Student: The target is a bacterial globin: MSDQHPRYFRDPSDPIYTPADGPRGTVAPYRGLYEIMGEDNIKTMLRDFYRKLGTSKIAGMFTGDLDKASERSALFFIGLMGGPPLYHQTYGPPRMRARHIPFRITEDFRQEWLRLFNEVLDDSDRYQFPDAHLPEFRAFLEGFSSWMVNSEGP

The starting design is a 90-residue minibinder: MKEEKIKILEELMKKAENGEITEEEKKEIIEILYELVIEKFGPSIFDFYNSKAWYLYQLIDQVEILLKQPDKYDEAIDLVEKIISIILSQ

Structure prediction before any mutation:
Amino acid sequence: MSDQHPRYFRDPSDPIYTPADGPRGTVAPYRGLYEIMGEDNIKTMLRDFYRKLGTSKIAGMFTGDLDKASERSALFFIGLMGGPPLYHQTYGPPRMRARHIPFRITEDFRQEWLRLFNEVLDDSDRYQFPDAHLPEFRAFLEGFSSWMVNSEGP
Amino acid sequence: MKEEKIKILEELMKKAENGEITEEEKKEIIEILYELVIEKFGPSIFDFYNSKAWYLYQLIDQVEILLKQPDKYDEAIDLVEKIISIILSQ
């Protein structure tokens, strides 16, 4: 509580934790999602998620413009969900784990991140997200986020 | 060309092994690795019918992380060799 900076940001001298199972992001979202949902619904879904992050117990990690952060994230998810590879075209390769090294991402952080994303997905009708494809999307989030963990402890 | 890029990677890995690698040369390793994956599999890394490209991108991401840690350069070199082996396989 009293030391929020080390809670959210890694000391550069700390060893970087590497998950033992390696990257697990080979399970993909259903690639028809982009055509079904449309670009605007995907963007709205990510905006709602980032606004939840900004008012959560892990909000201290999200210090910039959350709407702009959500737009970058939406470009990434658009490509994963069968849309054009807008993230790659704009920013190059995602480098997601390397980009997150300055942040302290523990298993506790990952579980809260997942909980909040799943809360957004629980309102799937809002985004025209077909219910039949939610289980595999939730599984993708589990695998993708597990590779982002870079610190031990709470 | 693929052969030229691999030769450049081998020279850069030798510099890393000897502790003589610059920050700019580390960036060059990462850039060349991404170029090799894109040349083999195309630029759309989110087509999960081509899951090997996505896997390789995650390994390249780890190379970048290992190169930030001088005591991990040998691990980075081993990982680069693994990535090249996968790229060269059928």
């Amino acid at each position: 509580m009293s030391d929020q900076h080390p809670r959210y940001f890694r000391d550069p001298s700390d060893p970087i934790y590497t998950p033992a199972d390696g990257p697990r992001g080979t399970v993909a979202p259903y690639r028809g999602l982009y055509e079904i949902m449309g670009e605007d619904n995907i963007k709205t879904m990510l905006r709602d998620f980032y606004r939840k992050l900004g008012t959560s117990k892990i909000a201290g990690m999200f210090t910039g413009d959350l709407d702009k952060a959500s737009e970058r994230s939406a470009l990434f998810f658009i490509g994963l969900m069968g849309g054009p590879p807008l993230y790659h075209q704009t920013y190059g390769p995602p480098r997601m784990r390397a980009r997150h090294i300055p942040f302290r991402i523990t298993e506790d952080f990952r579980q809260e991140w997942l909980r909040l994303f799943n809360e957004v997905l629980d309102d799937s009708d809002r985004y025209q997200f077909p219910d039949a494809h939610l289980p595999e999307f939730r599984a993708f989030l589990e695998g993708f986020s597990s590779w982002m963990v870079n610190s031990e402890g709470p | 060309m693929k052969e030229e890029k691999i030769k450049i990677l081998e020279e850069l890995m030798k510099k890393a092994e000897n502790g003589e690698i610059t920050e700019e040369e580390k960036k060059e390793i990462i850039e060349i690795l991404y170029e090799l994956v894109i040349e083999k599999f195309g630029p759309s890394i989110f087509d999960f019918y081509n899951s090997k490209a996505w896997y390789l991108y995650q390994l390249i991401d780890q190379v970048e992380i290992l190169l930030k840690q001088p005591d991990k350069y040998d691990e980075a070199i081993d990982l680069v060799e693994k990535i090249i082996s996968i790229i060269l396989s059928q």

Where do they meet?

Tutor: The binder's third helix lies against target residues Arg95 to Ala98, Trp147 and Pro23, while the loop before it reaches target Phe76 and Leu80. Every structure and every change in binding here is computed, not measured. Mutations are always in the binder, and each candidate is built on and compared with the reference, the best design so far.

Student: Asp61 hydrogen-bonds to the target backbone from Met96 to Ala98, Gln62 to target Thr18 and Arg97, and Glu64 forms a salt bridge with target Arg95. Tell me what Asp61→Glu + Gln62→Asp + Glu64→Asp does to affinity.

Tutor: It lowers predicted affinity sharply, leaving no reliable pose. Each side chain changes length, which plausibly upsets polar bonds that need exact distances.

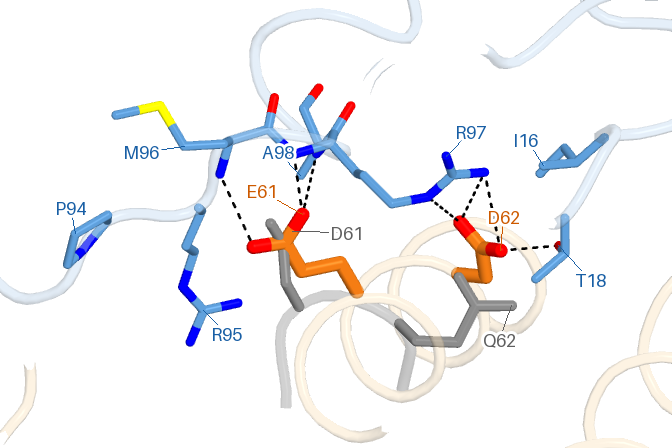
Asp61→Glu and Gln62→Asp near target Thr18 and Arg95 to Ala98, with old side chains gray, new ones orange and target residues blue. The close-ups each come from a single predicted structure, whose polar contacts are dashed; the description keeps to bonds found in a majority of the models.

Student: Tyr34 touches target Pro93 and Arg95, Phe46 and Phe48 share target Leu80, and Ile65 meets target Ile16 and Ile101. Does Tyr34→Asn + Phe46→Tyr + Phe48→Leu + Ile65→Val hold on more tightly?

Tutor: Seemingly not; its predicted grip loosens and its placement is uncertain. Losing the ring at 34 may cost packing, but the mutations cannot be separated here.

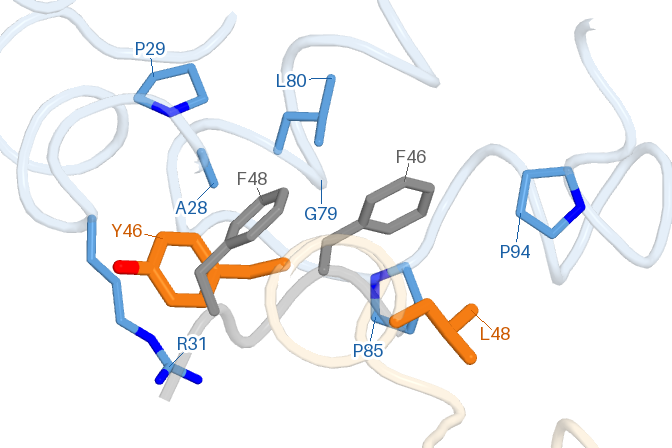
Phe46→Tyr and Phe48→Leu near target Ala28, Arg31, Leu80 and Pro94.

Student: Ile38 rests against target His88. What would you expect Ile38→Val to do to binding?

Tutor: Probably nothing much. The shorter valine loses steady touch with the target, suggesting that this contact contributes little. The reference stays.

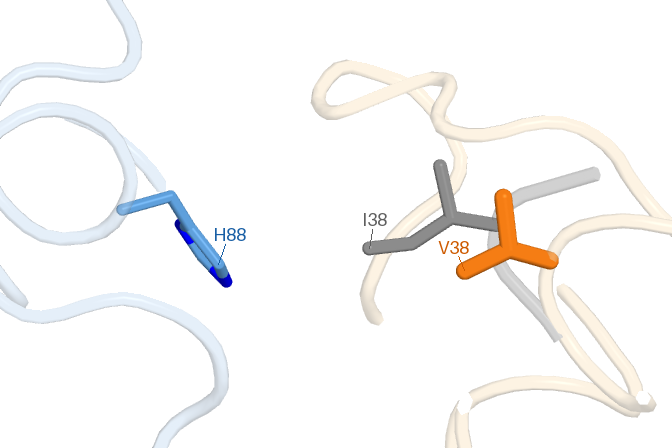
Ile38→Val beside target His88.

Student: Tyr55 lies on target Pro23. Is Tyr34→Lys + Ile38→Leu + Tyr55→Phe, which also alters the contacts with target Pro93, Arg95 and His88, bad news for binding?

Tutor: Yes, very bad news in the prediction, with no dependable pose. Lysine would put a positive charge near target Arg95, which is one possible cause.

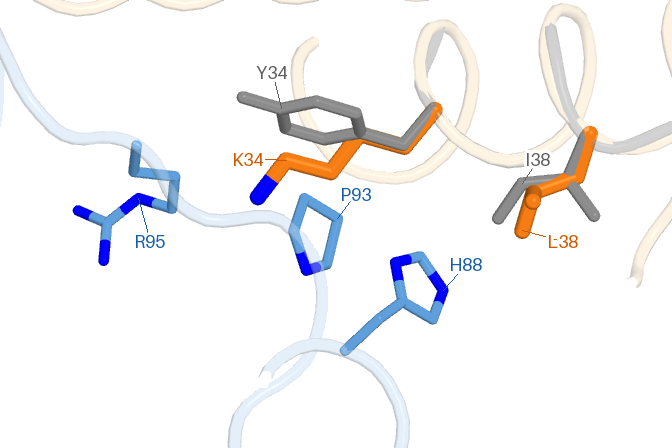
Tyr34→Lys and Ile38→Leu, overlaid on the reference pose, near target His88, Pro93 and Arg95.

Student: Pro43 grazes target His88, Phe48 touches target Ala28 and Leu80, and Ile65 nestles among target Ile16, Arg97, Ala98 and Ile101. True or false: Pro43→His + Phe48→Val + Ile65→Tyr would boost affinity.

Tutor: False; predicted affinity goes far down, and no clear arrangement emerges. Tyrosine may be too bulky for the space around 65.

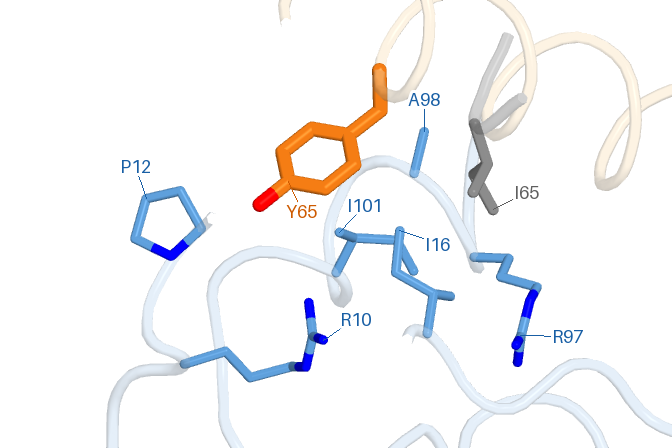
Ile65→Tyr among target Ile16, Arg97, Ala98 and Ile101.

Student: Tyr49, in the loop, only brushes target Arg31. Does Tyr49→Gly make this a weaker binder?

Tutor: No, predicted binding is about unchanged, so the ring seems dispensable. Glycine makes no lasting contact, Phe46 picks up target Pro85, and Ile38 leaves target His88. The mutation is not kept.

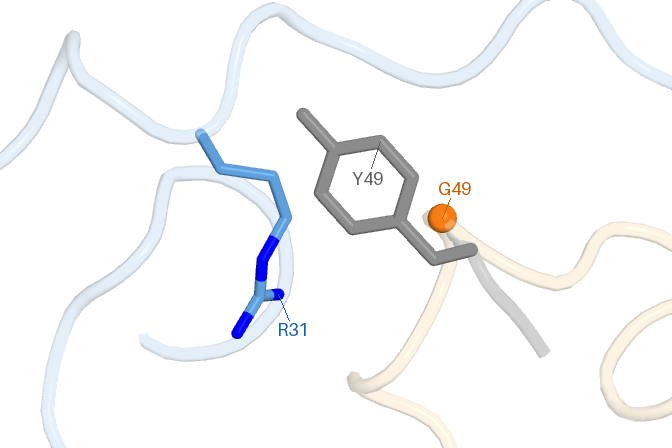
Tyr49→Gly near target Arg31.

Student: Phe46 lies against target Phe76, Gly79, Leu80 and Pro94, with Phe48 also on Leu80, while Tyr34 and Ile38 meet target Pro93 and His88. Tell me what Tyr34→Phe + Ile38→Phe + Phe46→His + Phe48→Gln does to affinity.

Tutor: It lowers predicted affinity, and the pose becomes doubtful. Histidine and glutamine are more polar than phenylalanine and may suit that greasy patch poorly.

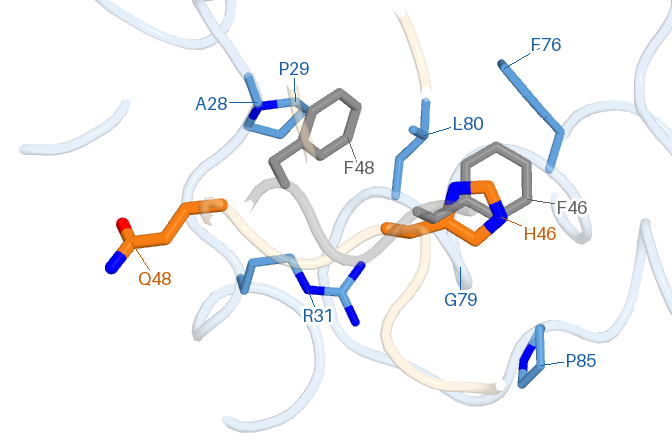
Phe46→His and Phe48→Gln near target Ala28, Phe76, Gly79 and Leu80.

Student: Take Tyr34 by target Pro93, Asp61 on the target backbone and Ile65 by target Ile101. Does Tyr34→Ala + Asp61→Glu + Ile65→Phe hold on more tightly?

Tutor: Seemingly not; the modelled grip loosens greatly, with no settled pose. Glutamate could overreach the backbone and phenylalanine could crowd its neighbors, while alanine gives up a ring.

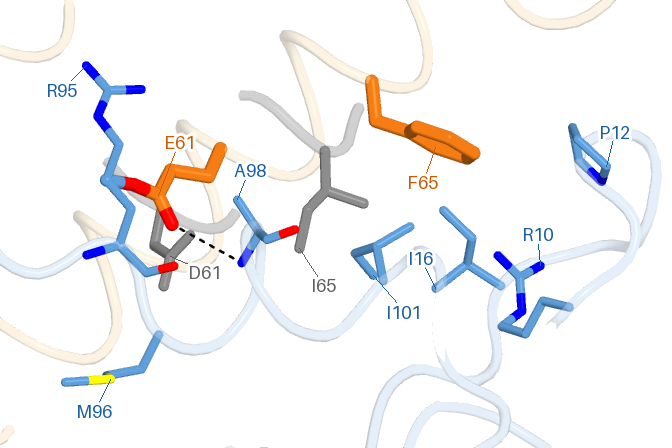
Asp61→Glu and Ile65→Phe near target Ile16, Met96, Ala98 and Ile101.

Student: Phe48, Tyr49, Tyr55 and Ile65 sit by target Leu80, Arg31, Pro23 and Arg97, respectively. What do you expect from Phe48→Ile + Tyr49→Leu + Tyr55→Met + Ile65→Arg?

Tutor: Probably much weaker binding, and the complex cannot be modelled with confidence. Arginine at 65 would bring a long, positive side chain into a largely nonpolar spot beside target Arg97, a plausible mismatch.

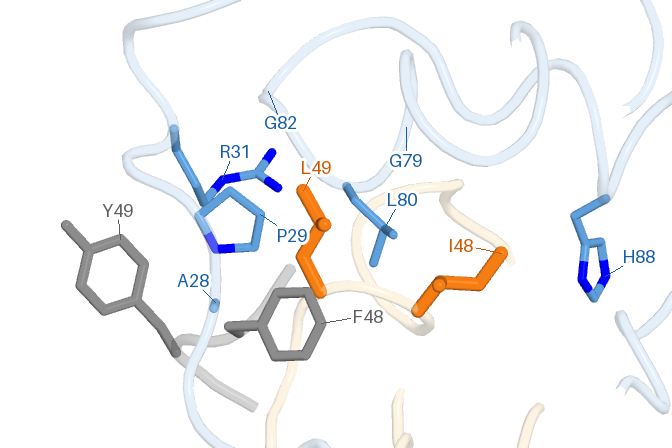
Phe48→Ile and Tyr49→Leu, overlaid on the reference pose, near target Ala28, Arg31 and Leu80.

Student: Pro43 skims target His88, Tyr57 touches target Pro94, Glu64 pairs with target Arg95, and Ile65 adjoins target Arg97. Is Pro43→Ser + Tyr57→His + Glu64→Trp + Ile65→Arg bad news?

Tutor: Yes, predicted binding falls steeply, and no pose is trustworthy. Removing an acid and adding a base probably works against this arginine-rich stretch of the target.

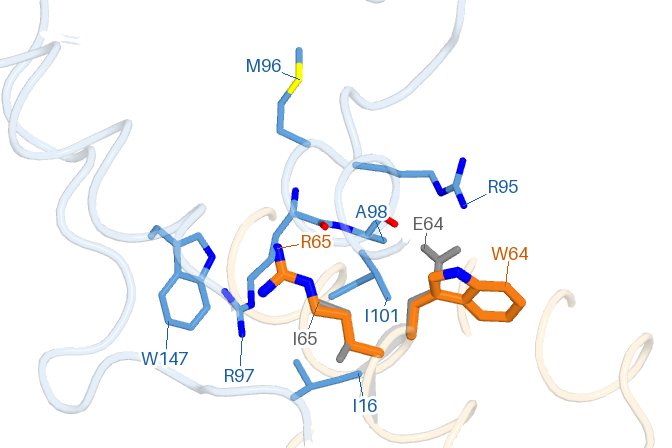
Ile65→Arg and Glu64→Trp, overlaid on the reference pose, near target Arg95, Arg97 and Ile101.

Student: Tyr34 contacts target Arg95, Phe46 target Leu80, and Asp61 the target backbone. True or false: Tyr34→Asp + Phe46→Trp + Asp61→His would boost affinity.

Tutor: False; computed affinity drops a long way, without a convincing pose. Histidine is unlikely to reproduce aspartate's backbone bonds, though the other mutations may also matter.

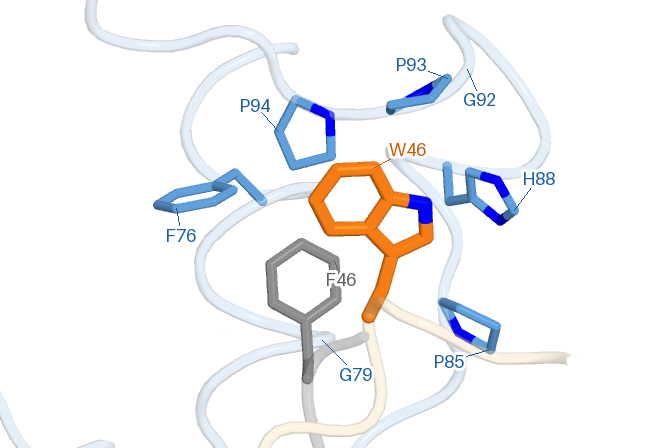
Phe46→Trp near target Phe76, Gly79, Pro85 and Pro94.

Student: Tyr49 grazes target Arg31, Ile65 sits between target Ile16 and Ile101, and Lys82, in the fourth helix, has no steady contact. Does Tyr49→Gly + Ile65→Val + Lys82→Glu make a weaker binder?

Tutor: No, a stronger one by prediction, and it becomes the reference. Val65 keeps isoleucine's partners, Gly49 hardly touches the target, and Glu82 makes no steady contact. Tyr57 gains a hydrogen bond to target His88, while Ile38, Ile45 and Phe46 lose some packing. Tyr49→Gly alone is neutral, which points toward the other mutations or the combination, but the contacts give no clear explanation.

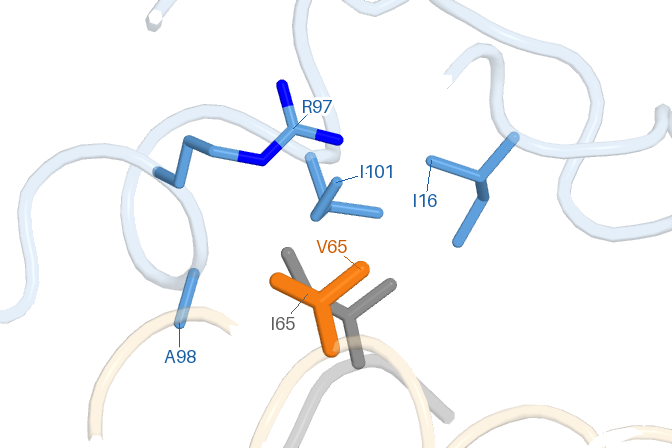
Ile65→Val among target Ile16, Arg97, Ala98 and Ile101.

Student: Asp61 still bonds to the target backbone, Gln62 to target Thr18 and Arg97, and Glu64 to target Arg95. Tell me what Asp61→Asn + Gln62→His + Glu64→Asp does to affinity.

Tutor: It lowers predicted affinity greatly, and the placement is unreliable. Asparagine keeps aspartate's size but loses its charge and swaps an acceptor oxygen for a donor group, which may suit backbone NH groups poorly. Shortening 64 could also strain its salt bridge.

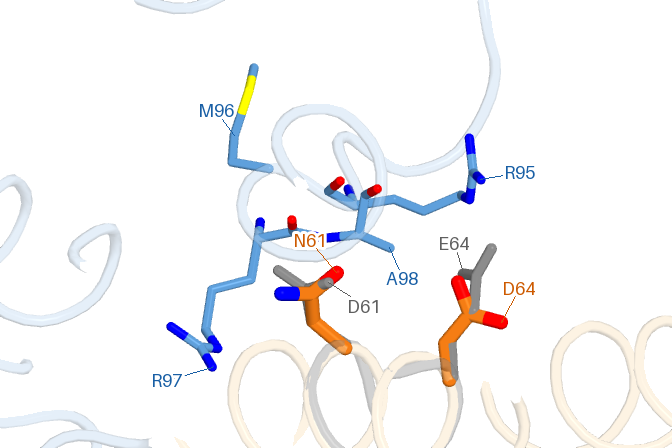
Asp61→Asn and Glu64→Asp, overlaid on the reference pose, near target Arg95 to Ala98.

Student: Phe46 now touches target Pro85 and makes a backbone hydrogen bond with target Arg31. Does the Phe46→Tyr variant hold on more tightly?

Tutor: Seemingly yes, according to the model, and it is the new reference. Tyr46 keeps that bond and lies against target Phe76, Gly79 and Leu80. The gain belongs to this mutation alone and probably reflects better seating of the ring, since no bond from the hydroxyl appears. With Val65 also tolerated, the earlier loss involving both may come from their companion mutations or the different background.

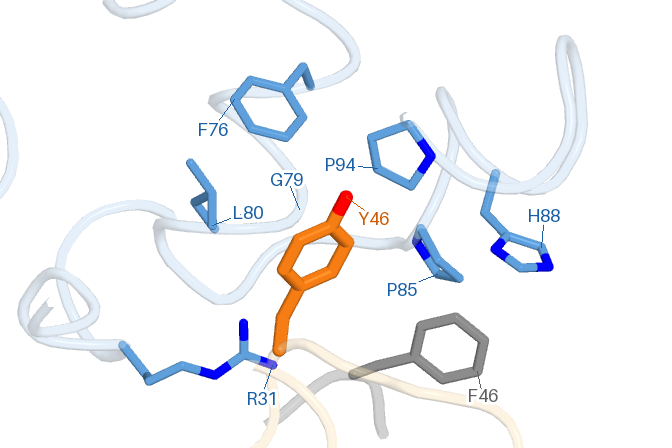
Phe46→Tyr near target Arg31, Phe76, Gly79, Leu80 and Pro85.

Student: Gln62 bonds to target Thr18 and Arg97, Gln69 touches target Ile16, and Lys52 and Glu75 have no steady partners. What would you expect Lys52→Ile + Gln62→Glu + Gln69→Tyr + Glu75→Leu to do to binding?

Tutor: Probably strengthen it, so all four mutations enter the reference. Glu62 forms a salt bridge with target Arg97, hydrogen-bonds to target Trp147 and touches target Pro23. Tyr69 keeps target Ile16 and bonds to target Arg10, Leu75 reaches target Thr18, and Ile52 has no regular partner. Gln58 gains a bond to target Thr26, while Tyr55 and Tyr57 lose proline contacts. Glutamate adds charge at glutamine's length, unlike the aspartate tried earlier, which may help, but no single mutation can take the credit.

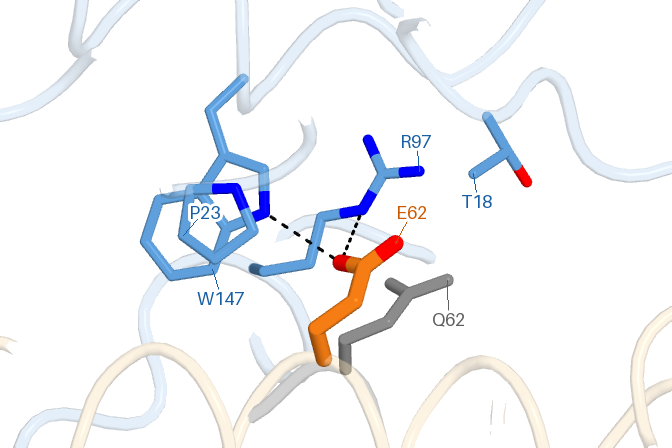
Gln62→Glu near target Thr18, Pro23, Arg97 and Trp147.

Student: Phe48 now only skims target Arg31, and Asn50 and Pro70 make no steady contact. Is Phe48→Leu + Asn50→Asp + Pro70→Ala bad news?

Tutor: No, the prediction is neither good nor bad, and the reference stays. Leu48 reaches target Leu80 and Ala70 target Ile16, while Asp50 stays unengaged. Tyr69 loses its bond to target Arg10 and Val65 leaves target Ile16, so gains and losses may cancel.

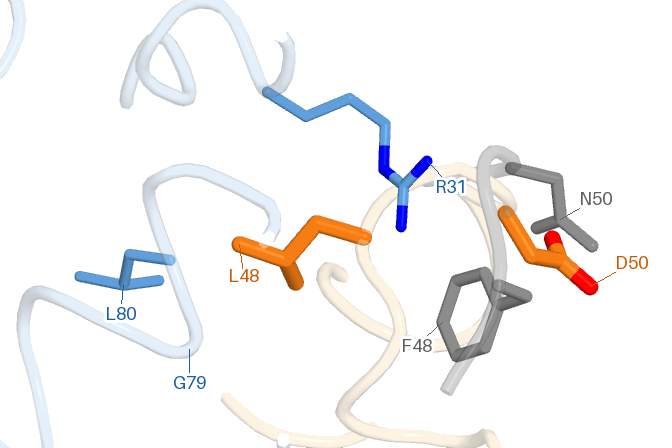
Phe48→Leu and Asn50→Asp near target Arg31, Gly79 and Leu80, with the reference overlaid on the candidate's pose.

Student: Trp54 spreads across target Thr26 to Ala28, Leu80 and Phe140, Leu59 touches target Pro23, and Asp61 holds the target backbone. True or false: Trp54→Ile + Leu59→Trp + Asp61→Phe would boost affinity.

Tutor: False; predicted affinity plunges, and no credible pose remains. Phenylalanine's ring cannot make aspartate's hydrogen bonds, and isoleucine probably covers less of the patch under Trp54.

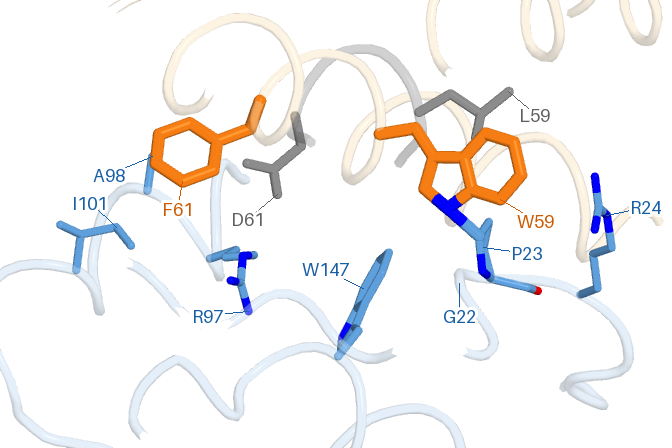
Asp61→Phe and Leu59→Trp near target Pro23, Arg97, Ala98 and Trp147.

Student: Phe48 still just grazes target Arg31. Does Phe48→Leu alone make a weaker binder?

Tutor: No, predicted binding is essentially unchanged, so it is not adopted. Leucine is equally peripheral, and Trp54 trades target Ala28 for target Phe76. The ring at 48 seems unnecessary in this reference.

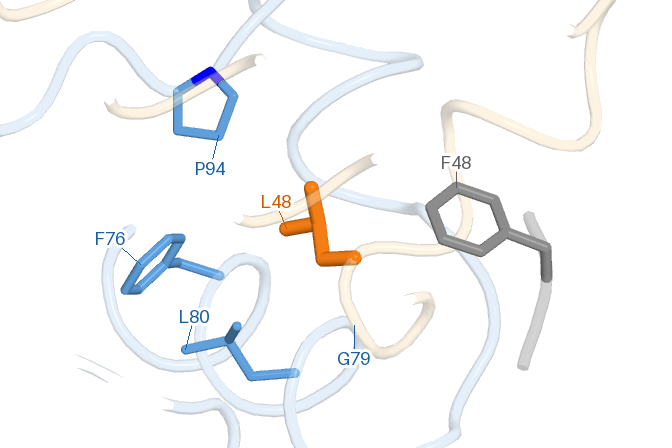
Phe48→Leu near target Phe76, Gly79 and Leu80, with the reference overlaid on the candidate's pose.

Student: Which design is best overall?

Tutor: The one carrying Phe46→Tyr + Tyr49→Gly + Lys52→Ile + Gln62→Glu + Ile65→Val + Gln69→Tyr + Glu75→Leu + Lys82→Glu. It is predicted to bind far better than the start, with a confidently modelled interface in which Glu82 also forms a salt bridge with target Arg24.

Its sequence is: MKEEKIKILEELMKKAENGEITEEEKKEIIEILYELVIEKFGPSIYDFGNSIAWYLYQLIDEVEVLLKYPDKYDLAIDLVEEIISIILSQ

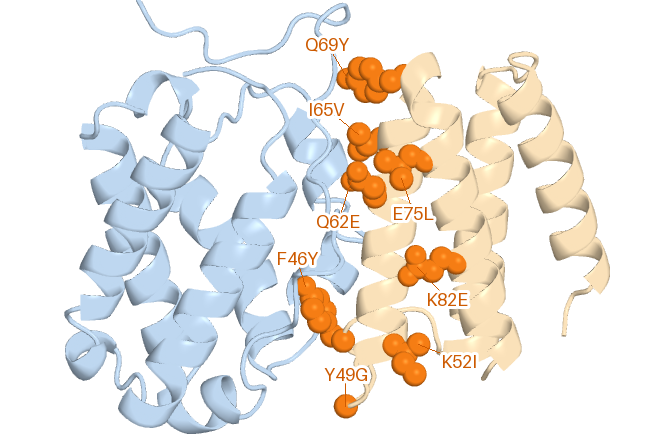
The whole final complex, with the target pale blue, the binder pale orange and side chains that differ from the start as orange spheres.

Student: What does this target want from a binder?

Tutor: The predictions favor an acidic face on the third helix: Asp61 against the target backbone from Met96 to Ala98, Glu62 by target Arg97 and Trp147, and Glu64 by target Arg95. Beside it they favor a compact, branched side chain such as Val65 between target Ile16 and Ile101. Aromatic rings cover the flanks, with Tyr46 by target Gly79 and Leu80, Trp54 by target Val27 and Phe140, Tyr34 on target Pro93 and Tyr69 on target Ile16. Positions 38, 48 and 49 tolerate smaller side chains, namely valine, leucine and glycine.

The predictions argue against replacing Asp61, Glu64 or Tyr34, and against rings or positive charge at 65. Those warnings all come from combined mutations, so the blame on any one position remains an inference.